An aspartate on one of the target's helices, a turn away from an arginine and a glutamate, gives this site its character: opposite charges lie side by side on the same surface. The target is a winged helix-turn-helix transcriptional regulator from Cytophagales, possibly just one domain of it, and the binder is an antibody Fv. All structures and outcomes here are computed, so they describe predicted binding and have not been measured.

The target sequence is: MVYNACGQKEVTTLHHDLPNYMECPAEPILKLISGKWKPQILYLASKGTLRFNSLLRQLPGSNKQSVSAALRELEDAQVLSKKVVQEKPLHIEYTITEKGQSMLSIFRLASSFA

The starting Fv is: VH: EVQLQQSGAELVRPGASVKLSCTASGFTIRSYYLHWVKQRPEQGLEWIGRILPKLGTIRYAPKFQDKATITADTSSNTAYLQLSSLTSEDTAVYYCTRESSKNRRHFAYWGQGTTLTVSS VL: DIQMTQTTSSLSASLGDRVTISCRASQDIYDELNWYQQKPDGTVKLLIYYASNLHSGVPSRFSGSGSGTDYSLTISNLEQEDIATYFCQQDVIEPETFGGGTKVEIK

The two are predicted to dock like this:
Amino acid sequence: MVYNACGQKEVTTLHHDLPNYMECPAEPILKLISGKWKPQILYLASKGTLRFNSLLRQLPGSNKQSVSAALRELEDAQVLSKKVVQEKPLHIEYTITEKGQSMLSIFRLASSFA
Amino acid sequence: EVQLQQSGAELVRPGASVKLSCTASGFTIRSYYLHWVKQRPEQGLEWIGRILPKLGTIRYAPKFQDKATITADTSSNTAYLQLSSLTSEDTAVYYCTRESSKNRRHFAYWGQGTTLTVSS
Amino acid sequence: DIQMTQTTSSLSASLGDRVTISCRASQDIYDELNWYQQKPDGTVKLLIYYASNLHSGVPSRFSGSGSGTDYSLTISNLEQEDIATYFCQQDVIEPETFGGGTKVEIK
């Protein structure tokens, strides 16, 4: 049995007309991790718990809007876990999930092709 | 201008399913969080859930987890709310909303609402 | 889940009055508090976001204040068009939750 690059079982039937092939299951994951700041945020999250303000300082050229959007999308995809630490000032921490750790392996593999 | 146009009123029988729509104009839905909110007179406003179409990520309030299905079709610029196994408790007005583009979660844009009536 | 409470479900005031609507959260929501206006025809509009920021196009007679668990919406000079139901909402934690609403009527 042969599988295509997306991990789908290949059909041996040839088609001359391929305008509407099935979407690759890896595509949403690749789009997520290719977004602005997301590889850098994920890497930093693998090193320890993240806080928003510390992250801004660690990403030169970033801003509140772009980092906040990236964190929300990574949390939404369950790549990061958000914890509201109940302190008198708002204190939010982000930690990498098992899914996020697996995605780092994708980055390491991709880097081997550079 | 940003607008959310919702489908018309529905009158349905208990046990059936219904699919409500919310078509956007003035923006493309792909990169915005779209939410659904239920309103019954005695229950006030209840958040049902939301979708970010570009990632296909969906969240539901726990009480709607087995009731509601939220989808989006970026080619038609339309979000959908499907409600299953309808009962009289589902009789309500349903709103779709969009978050502000200023990196905030508040609901800056609201559709006009769709009235759903479930009657025996 | 965070519960949002508006203890006053209905109030009556005269034109020109200063009206204050209260909202209490079951836990600290860190100013992540929004106010919405629902007109009798069902139309809903955002008034205030992040506790005190006036949304674009909203008249300056509306203001928001508060912190922690206690928040308020103030209409400094009540007008006929302000007859509506007002809802607070937290957006710090999903599921996002609304207060029960406060209906404002003219005496």
């Amino acid at each position: 049995m042969v599988y295509n690059a997306c991990g789908q079982k290949e059909v041996t039937t040839l088609h001359h007309d391929l305008p509407n092939y099935m979407e690759c299951p890896a595509e949403p994951i690749l789009k997520l991790i290719s977004g602005k700041w997301k590889p850098q945020i994920l890497y930093l999250a693998s090193k320890g718990t993240l806080r928003f303000n510390s992250l801004l300082r660690q990403l030169p050229g970033s801003n509140k809007q772009s980092v906040s959007a990236a964190l929300r999308e990574l949390e939404d995809a369950q790549v990061l876990s958000k914890k509201v630490v109940q302190e008198k000032p708002l204190h939010i921490e982000y930690t990498i999930t098992e899914k996020g750790q697996s995605m780092l392996s994708i980055f390491r593999l991709a880097s081997s092709f550079a | 201008e940003v607008q959310l146009q919702q489908s018309g009123a529905e009158l349905v029988r208990p046990g059936a399913s219904v699919k409500l729509s919310c078509t956007a104009s003035g923006f493309t839905i792909r990169s915005y969080y779209l939410h659904w909110v239920k309103q019954r007179p005695e229950q006030g406003l209840e958040w049902i859930g939301r979708i970010l179409p570009k990632l296909g990520t969906i969240r539901y309030a726990p009480k709607f987890q087995d009731k509601a299905t939220i989808t989006a079709d970026t080619s038609s610029n339309t979000a959908y709310l499907q409600l299953s196994s309808l009962t009289s408790e589902d009789t309500a007005v349903y709103y779709c909303t969009r978050e502000s583009s200023k990196n905030r979660r508040h609901f800056a844009y609201w559709g006009q609402g769709t009235t759903l009536t479930v009657s025996s | 889940d965070i519960q949002m409470t508006q203890t006053t479900s209905s109030l009556s005031a005269s034109l020109g009055d200063r009206v204050t609507i209260s909202c209490r959260a079951s836990q600290d929501i860190y100013d992540e508090l929004n106010w919405y206006q629902q007109k009798p025809d069902g139309t809903v509009k955002l008034l205030i976001y992040y506790a005190s920021n006036l949304h674009s196009g909203v008249p300056s007679r509306f203001s928001g204040s508060g912190s922690g668990t206690d928040y308020s919406l103030t209409i400094s000079n009540l007008e006929q068009e302000d007859i509506a139901t007002y809802f607070c909402q937290q957006d710090v934690i999903e599921p996002e939750t609304f207060g029960g609403g406060t209906k404002v009527e003219i005496k």

Residues are numbered sequentially along each chain, without an antibody numbering scheme. The aspartate is the target's Asp76, and its neighbours are Arg72 and Glu73. The heavy chain covers this helix, while the light chain reaches a loop bearing the target's Leu90. Each variant is compared with the parent sequence, meaning the best design up to that point.

## Heavy-chain position 50

Heavy-chain Arg50Leu, in CDR-H2, is predicted to diminish binding. The arginine forms a salt bridge with the target's Asp76, although it also lies near the like-charged Arg72. With leucine, the complex cannot be modelled reliably. The bridge is probably worth more than the repulsion costs, and the parent keeps its arginine.

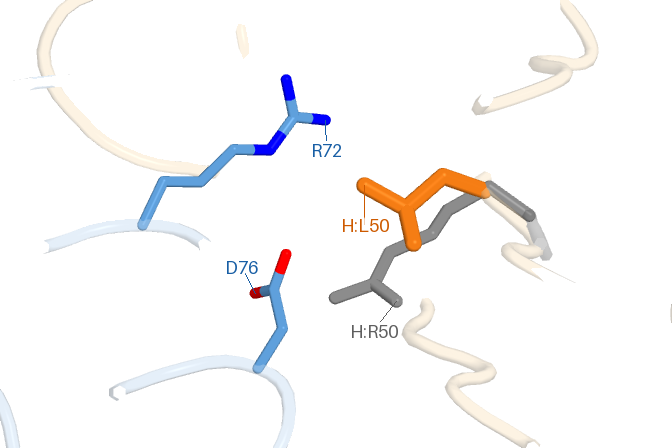
Heavy-chain Arg50Leu beside the target's Arg72 and Asp76, with the old side chain gray, the new one orange and target residues blue. The close-ups each come from a single predicted structure, whose polar contacts are dashed; only those that persist from model to model count as bonds in the text.

## Heavy-chain position 33

Heavy-chain Tyr33Arg, in CDR-H1, comes out behind in the prediction. Tyrosine suits this spot because its ring rests against the target's Arg72 while it hydrogen-bonds to Asp76. The variant yields no dependable structure, but arginine would plausibly give up that ring packing and bring a positive charge beside Arg72. Tyrosine stays.

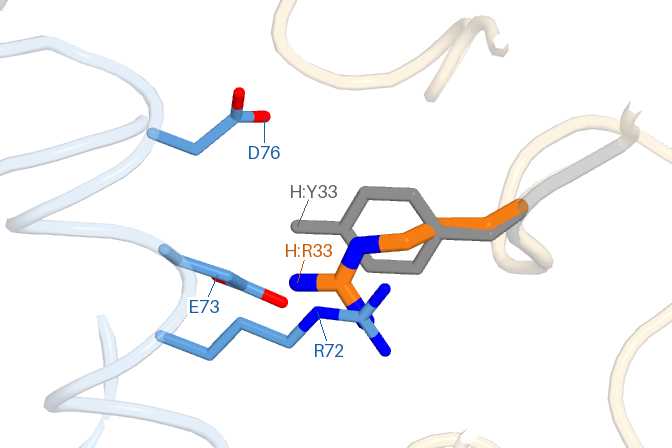
Heavy-chain Tyr33Arg laid onto the parent's pose, with the target's Arg72, Glu73 and Asp76.

## Heavy-chain position 103

In CDR-H3, heavy-chain Asn103Ser leaves predicted binding about the same. Asparagine lies against the target's Gln65, whereas the shorter serine only grazes Gln65, Ser68 and Ala69. Elsewhere, heavy-chain Arg30 settles against the target's Lys31. The asparagine's contact seems to matter little, and the parent is unchanged.

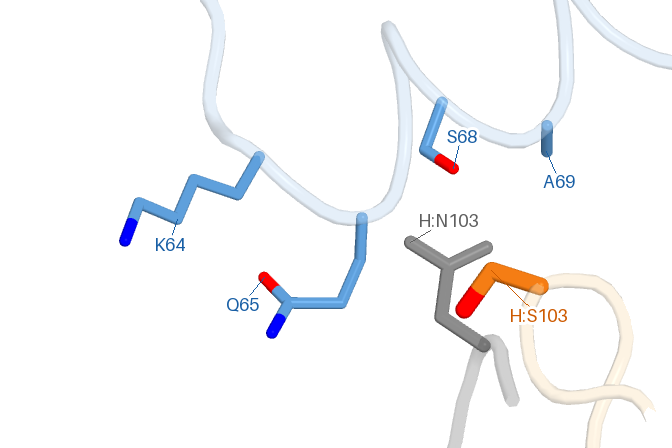
Heavy-chain Asn103Ser with the target's Lys64, Gln65, Ser68 and Ala69.

## Heavy-chain position 55

Heavy-chain Leu55Tyr, in CDR-H2, is predicted to boost binding. Leucine touches the target's Leu32 and Glu73. Tyrosine lies along Glu73, Asp76 and Ala77 and adds a hydrogen bond to Glu73, which leucine's side chain cannot make.

The Fv also shifts. Heavy-chain Tyr33 and Leu52 now press on the target's Asp76, heavy-chain Arg59 moves its salt bridge from Asp76 to Glu75, and heavy-chain Arg30 draws away from the target's Lys31. The gain may reflect this reseating as well as the new bond. The variant becomes the parent sequence.

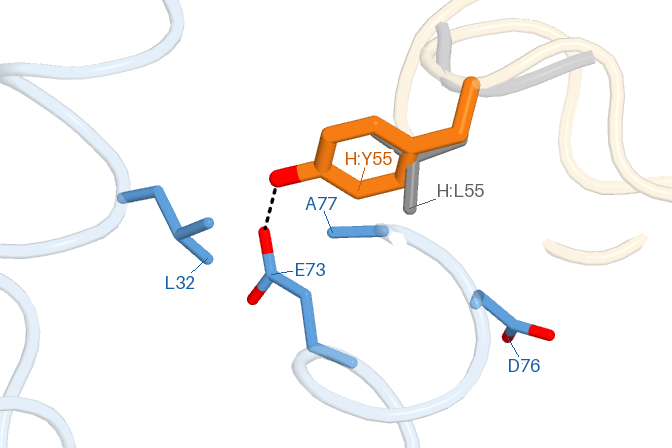
Heavy-chain Leu55Tyr, with the old binder laid onto the new pose, among the target's Leu32, Glu73, Asp76 and Ala77.

## Heavy-chain 33 and 55 with light-chain 50

Together, heavy-chain Tyr33Arg and Tyr55Asn and light-chain Tyr50Val are expected to hurt greatly. Both heavy-chain tyrosines pack and hydrogen-bond along the target's Asp76 helix, while the light-chain tyrosine, in CDR-L2, only brushes the target's Lys64. No credible complex emerges. Removing both rings from the helix is a likely cause, though only Tyr33Arg has been tested alone. None of the changes is kept.

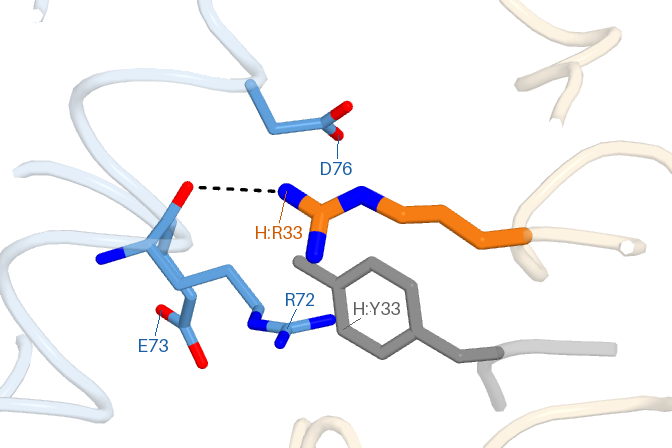
Heavy-chain Tyr33Arg with the target's Arg72, Glu73 and Asp76.

## Heavy-chain 33 and 55 with light-chain 30

The variant combining heavy-chain Tyr33Phe and Tyr55Asp with light-chain Tyr30Phe falls far behind in the prediction. In the parent, light-chain Tyr30 of CDR-L1 touches the target's Leu90 and makes a backbone hydrogen bond with Lys64. The variant's placement is too uncertain to read contacts from. Phenylalanine at heavy-chain 33 lacks the hydroxyl to bond with the target's Asp76, and aspartate at heavy-chain 55 would face the acidic Glu73 and Asp76. Either could be responsible, as could the light-chain change, and the parent stands.

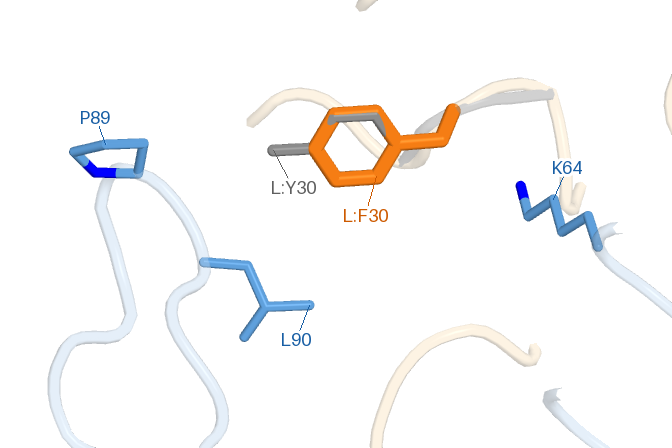
Light-chain Tyr30Phe laid onto the parent's pose, with the target's Lys64, Pro89 and Leu90.

## Heavy-chain position 57

Heavy-chain Thr57Ala, in CDR-H2, is expected to help. Threonine both touches and hydrogen-bonds to the target's Asp76, and alanine keeps only the touch. Heavy-chain Leu52 loses its contact with Asp76, and heavy-chain Arg50 no longer sits close to the target's Arg72. Reduced repulsion may contribute, but the contacts do not clearly explain the gain. The hydrogen bond appears dispensable, and alanine is carried forward.

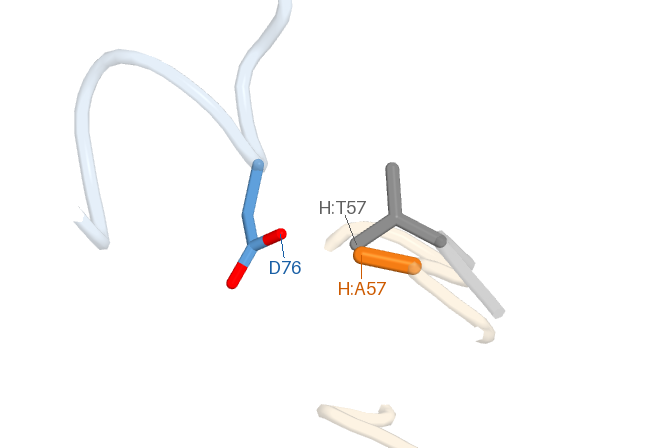
Heavy-chain Thr57Ala beside the target's Asp76.

## Heavy-chain 54 with light-chain 32 and 92

Heavy-chain Lys54Val with light-chain Glu32Ile and Val92Phe comes out ahead in the prediction. In CDR-H2, heavy-chain 54 trades a salt bridge with the target's Glu73 for packing against Pro28. In CDR-L1, light-chain 32 gives up its salt bridge with the target's Lys64 but rests against that residue. In CDR-L3, where valine scarcely reaches the target's Leu90, phenylalanine meets both Leu90 and Phe52.

The Fv shifts again, with heavy-chain Arg30 pairing with the target's Glu27 and light-chain Gln27 bonding to the backbone of the target's Leu90. Exposed salt bridges often contribute little because water competes for them, so added nonpolar contact may outweigh their loss. No single change can be credited, and all three enter the parent sequence.

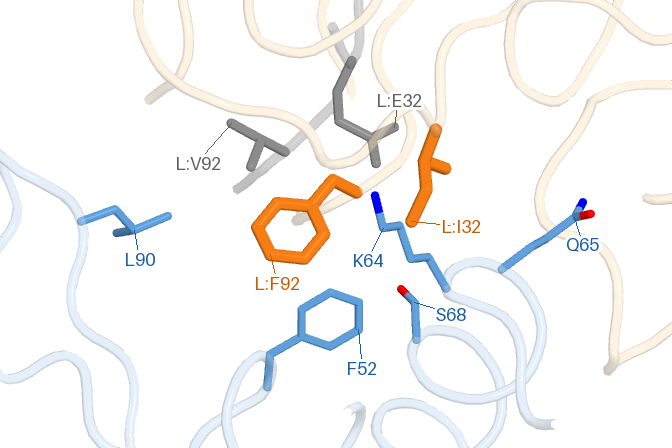
Light-chain Val92Phe and Glu32Ile with the target's Phe52, Lys64, Gln65, Ser68 and Leu90.

## Arginine at heavy-chain 55

Heavy-chain Tyr55Arg is predicted to diminish binding. Despite the nearby acids, arginine forms no salt bridge. It leaves the target's Glu73 and Asp76, bonds to the backbone of Pro28, and lies against Pro28, Leu32 and Ala77. Heavy-chain Arg59 loses its bridge to the target's Glu75, and heavy-chain Arg30 and Arg50 come close to positive target residues. A ring along the helix seems to serve better than a complementary charge, so tyrosine remains.

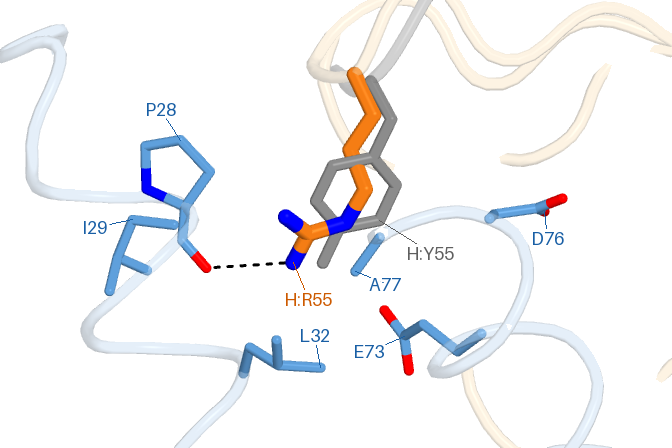
Heavy-chain Tyr55Arg with the target's Pro28, Ile29, Leu32, Glu73, Asp76 and Ala77.

## Heavy-chain position 102

Heavy-chain Lys102Arg, in CDR-H3, makes no real difference to the prediction. Both long, positive side chains lie against the target's Glu73 and form a salt bridge with it, so the swap preserves the chemistry. Lysine is retained.

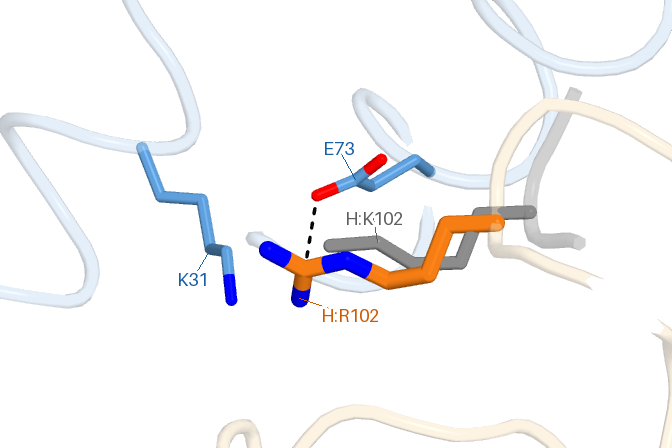
Heavy-chain Lys102Arg with the target's Lys31 and Glu73.

## Tryptophan at heavy-chain 55

With heavy-chain Tyr55Trp, predicted binding holds roughly level. Tryptophan keeps the hydrogen bond to the target's Glu73 and the packing on Asp76 and Ala77, and extends to Pro28, Ile29 and Leu32. The extra reach earns no evident advantage. What the two residues share, an aromatic ring that can donate a hydrogen bond, is probably what counts. The parent keeps tyrosine.

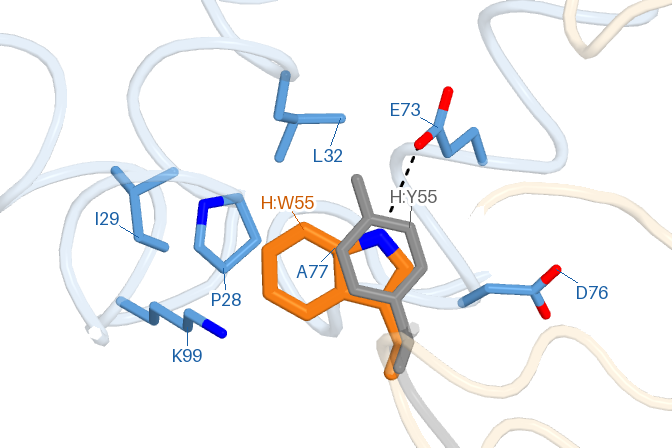
Heavy-chain Tyr55Trp with the target's Pro28, Ile29, Leu32, Glu73, Asp76, Ala77 and Lys99.

## Heavy-chain position 104

Heavy-chain Arg104Gln, in CDR-H3, is expected neither to help nor to hurt. Arginine only skims the target's Ala69, and glutamine is similarly loose against Ala69 and Arg72. Charge seems unimportant at so lightly engaged a position, and the change is not adopted.

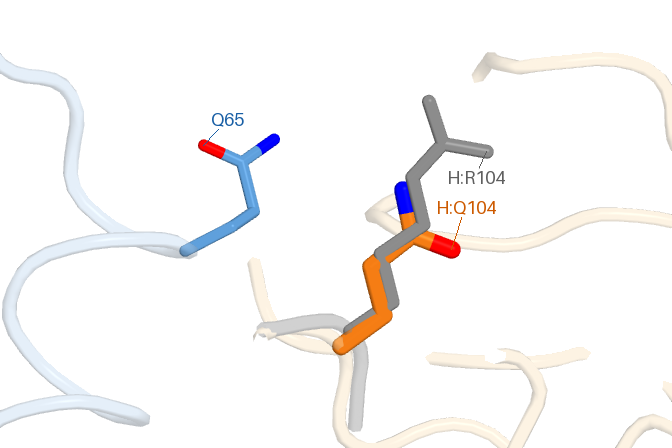
Heavy-chain Arg104Gln near the target's Gln65.

## Heavy-chain 105 with light-chain 30 and 93

Heavy-chain Arg105Lys, light-chain Tyr30Glu and light-chain Ile93Val are together predicted to boost binding. In CDR-H3, lysine keeps the arginine's hydrogen bond to the target's Ser68 and its packing along Ser68, Ala69 and Arg72, without holding its charge so close to Arg72.

Light-chain Tyr30 by now touches the target's Phe52, Asn53 and Lys64 and bonds to Asn53. Glutamate loses Asn53 but stays against Phe52 and forms a salt bridge with Lys64. In CDR-L3, valine at light-chain 93 keeps the target's Leu90 and releases Ile92, while light-chain Tyr50 gains contact with the target's Asn63. Better charge matching is a reasonable inference, although the changes are not separated. All three pass into the parent sequence.

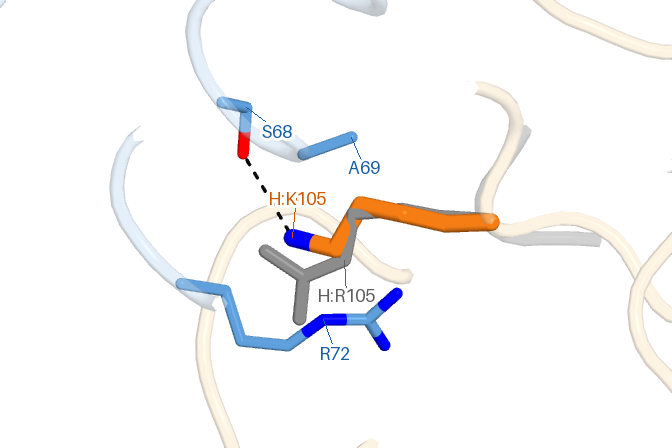
Heavy-chain Arg105Lys with the target's Ser68, Ala69 and Arg72.

## Heavy-chain 33 with light-chain 50 and 92

Heavy-chain Tyr33Thr with light-chain Tyr50Phe and Phe92Asp is predicted to diminish binding sharply. Threonine hydrogen-bonds to the target's Arg72 but loses the ring's packing and all contact with Asp76. Light-chain Tyr50 lies along the target's Asn63, Lys64 and Gln65 and bonds to the Lys64 backbone, whereas phenylalanine merely grazes Gln65. Light-chain Phe92 rests on the target's Phe52 and makes a backbone hydrogen bond with Ser68, whereas aspartate finds no lasting partner.

Light-chain Gln27 also loses its bonds to the target's Leu90 loop. The damage spans both chains and cannot be assigned to one change. The variant is set aside.

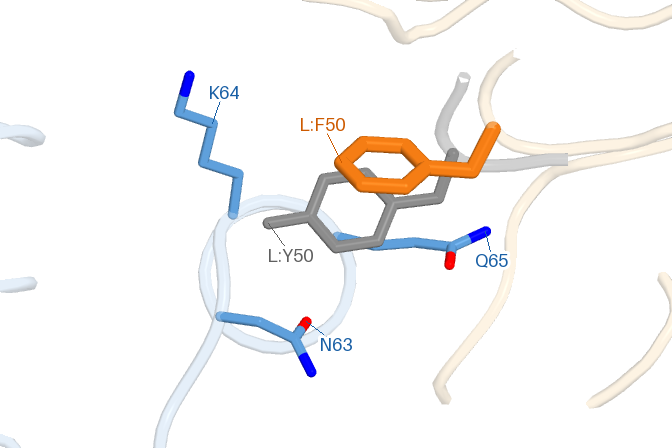
Light-chain Tyr50Phe with the target's Asn63, Lys64 and Gln65.

## Heavy-chain position 31

Heavy-chain Ser31Glu, in CDR-H1, comes out about even in the prediction. Serine hardly reaches the target's Lys31. Glutamate packs against it and forms a salt bridge, but also approaches the target's Glu27. Attraction and repulsion may cancel, and serine stays.

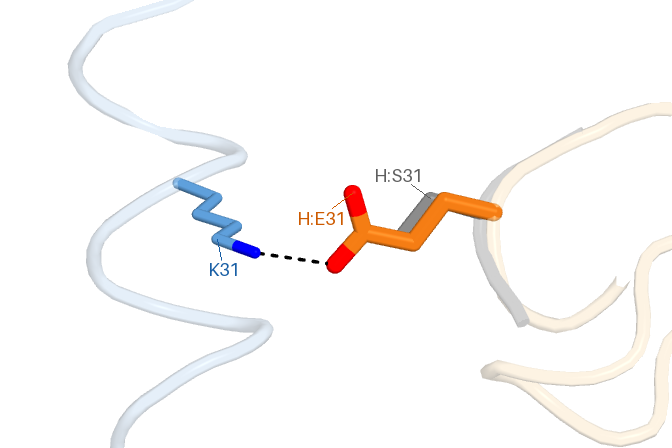
Heavy-chain Ser31Glu beside the target's Lys31.

## Heavy-chain 50 and 99 with light-chain 92

Heavy-chain Arg50Lys and Glu99Trp, combined with light-chain Phe92Tyr, are expected to hurt badly. In the parent, heavy-chain Arg50 pairs with the target's Asp76, heavy-chain Glu99 of CDR-H3 pairs with the target's Arg72, and light-chain Phe92 lies against the target's Phe52. The variant gives no trustworthy arrangement. Replacing Arg72's acidic partner with a bulky neutral ring is a plausible cause, but lysine's shorter reach or the added hydroxyl could also contribute. The parent is kept.

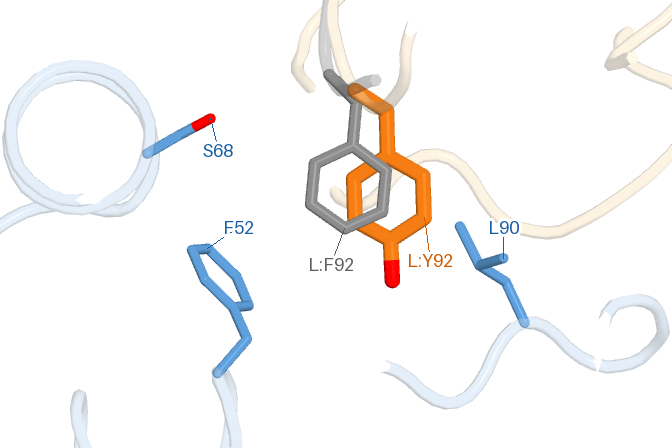
Light-chain Phe92Tyr laid onto the parent's pose, with the target's Phe52, Ser68 and Leu90.

## The resulting design

The best design carries heavy-chain Lys54Val, Leu55Tyr, Thr57Ala and Arg105Lys, and light-chain Tyr30Glu, Glu32Ile, Val92Phe and Ile93Val. It comes out far ahead of the starting Fv in the prediction, with a confidently modelled interface.

Its sequence is: VH: EVQLQQSGAELVRPGASVKLSCTASGFTIRSYYLHWVKQRPEQGLEWIGRILPVYGAIRYAPKFQDKATITADTSSNTAYLQLSSLTSEDTAVYYCTRESSKNRKHFAYWGQGTTLTVSS VL: DIQMTQTTSSLSASLGDRVTISCRASQDIEDILNWYQQKPDGTVKLLIYYASNLHSGVPSRFSGSGSGTDYSLTISNLEQEDIATYFCQQDFVEPETFGGGTKVEIK

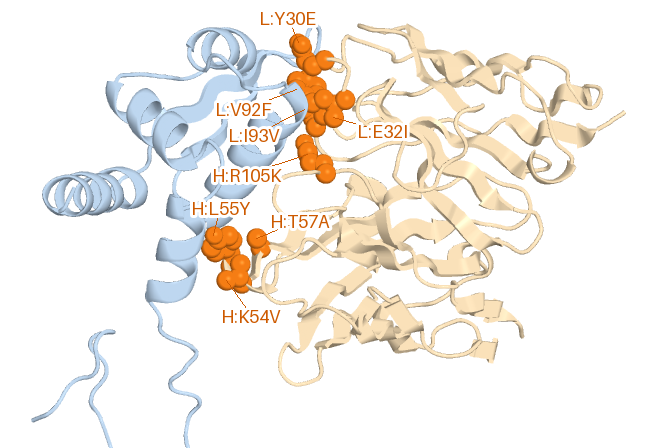
The whole final complex, with the target pale blue, the binder pale orange and side chains that differ from the start as orange spheres.

## What the target wants

The predictions favor a binder centred on the target's Arg72, Glu73 and Asp76. Heavy-chain Arg50 and Arg59 supply positive partners for Asp76, and heavy-chain Glu99 a negative one for Arg72. Heavy-chain 33 does best as tyrosine, spanning Arg72 and Asp76, and heavy-chain 55 as tyrosine or tryptophan, bonding to Glu73. A small alanine suits heavy-chain 57.

Around this core, on evidence from combined changes, they favor nonpolar side chains at heavy-chain 54 and light-chain 32 and 92, facing the target's Pro28, Lys64 and Phe52 respectively. The same kind of evidence supports an acid at light-chain 30 and tyrosine at light-chain 50, both by the target's Lys64, and lysine at heavy-chain 105. Heavy-chain 31, 102, 103 and 104 tolerate the substitutions tried without gaining from them.

The predictions argue against removing the charged partners of the central helix, replacing its aromatic partners with arginine or small polar residues, and adding a charge where the target presents both signs close together.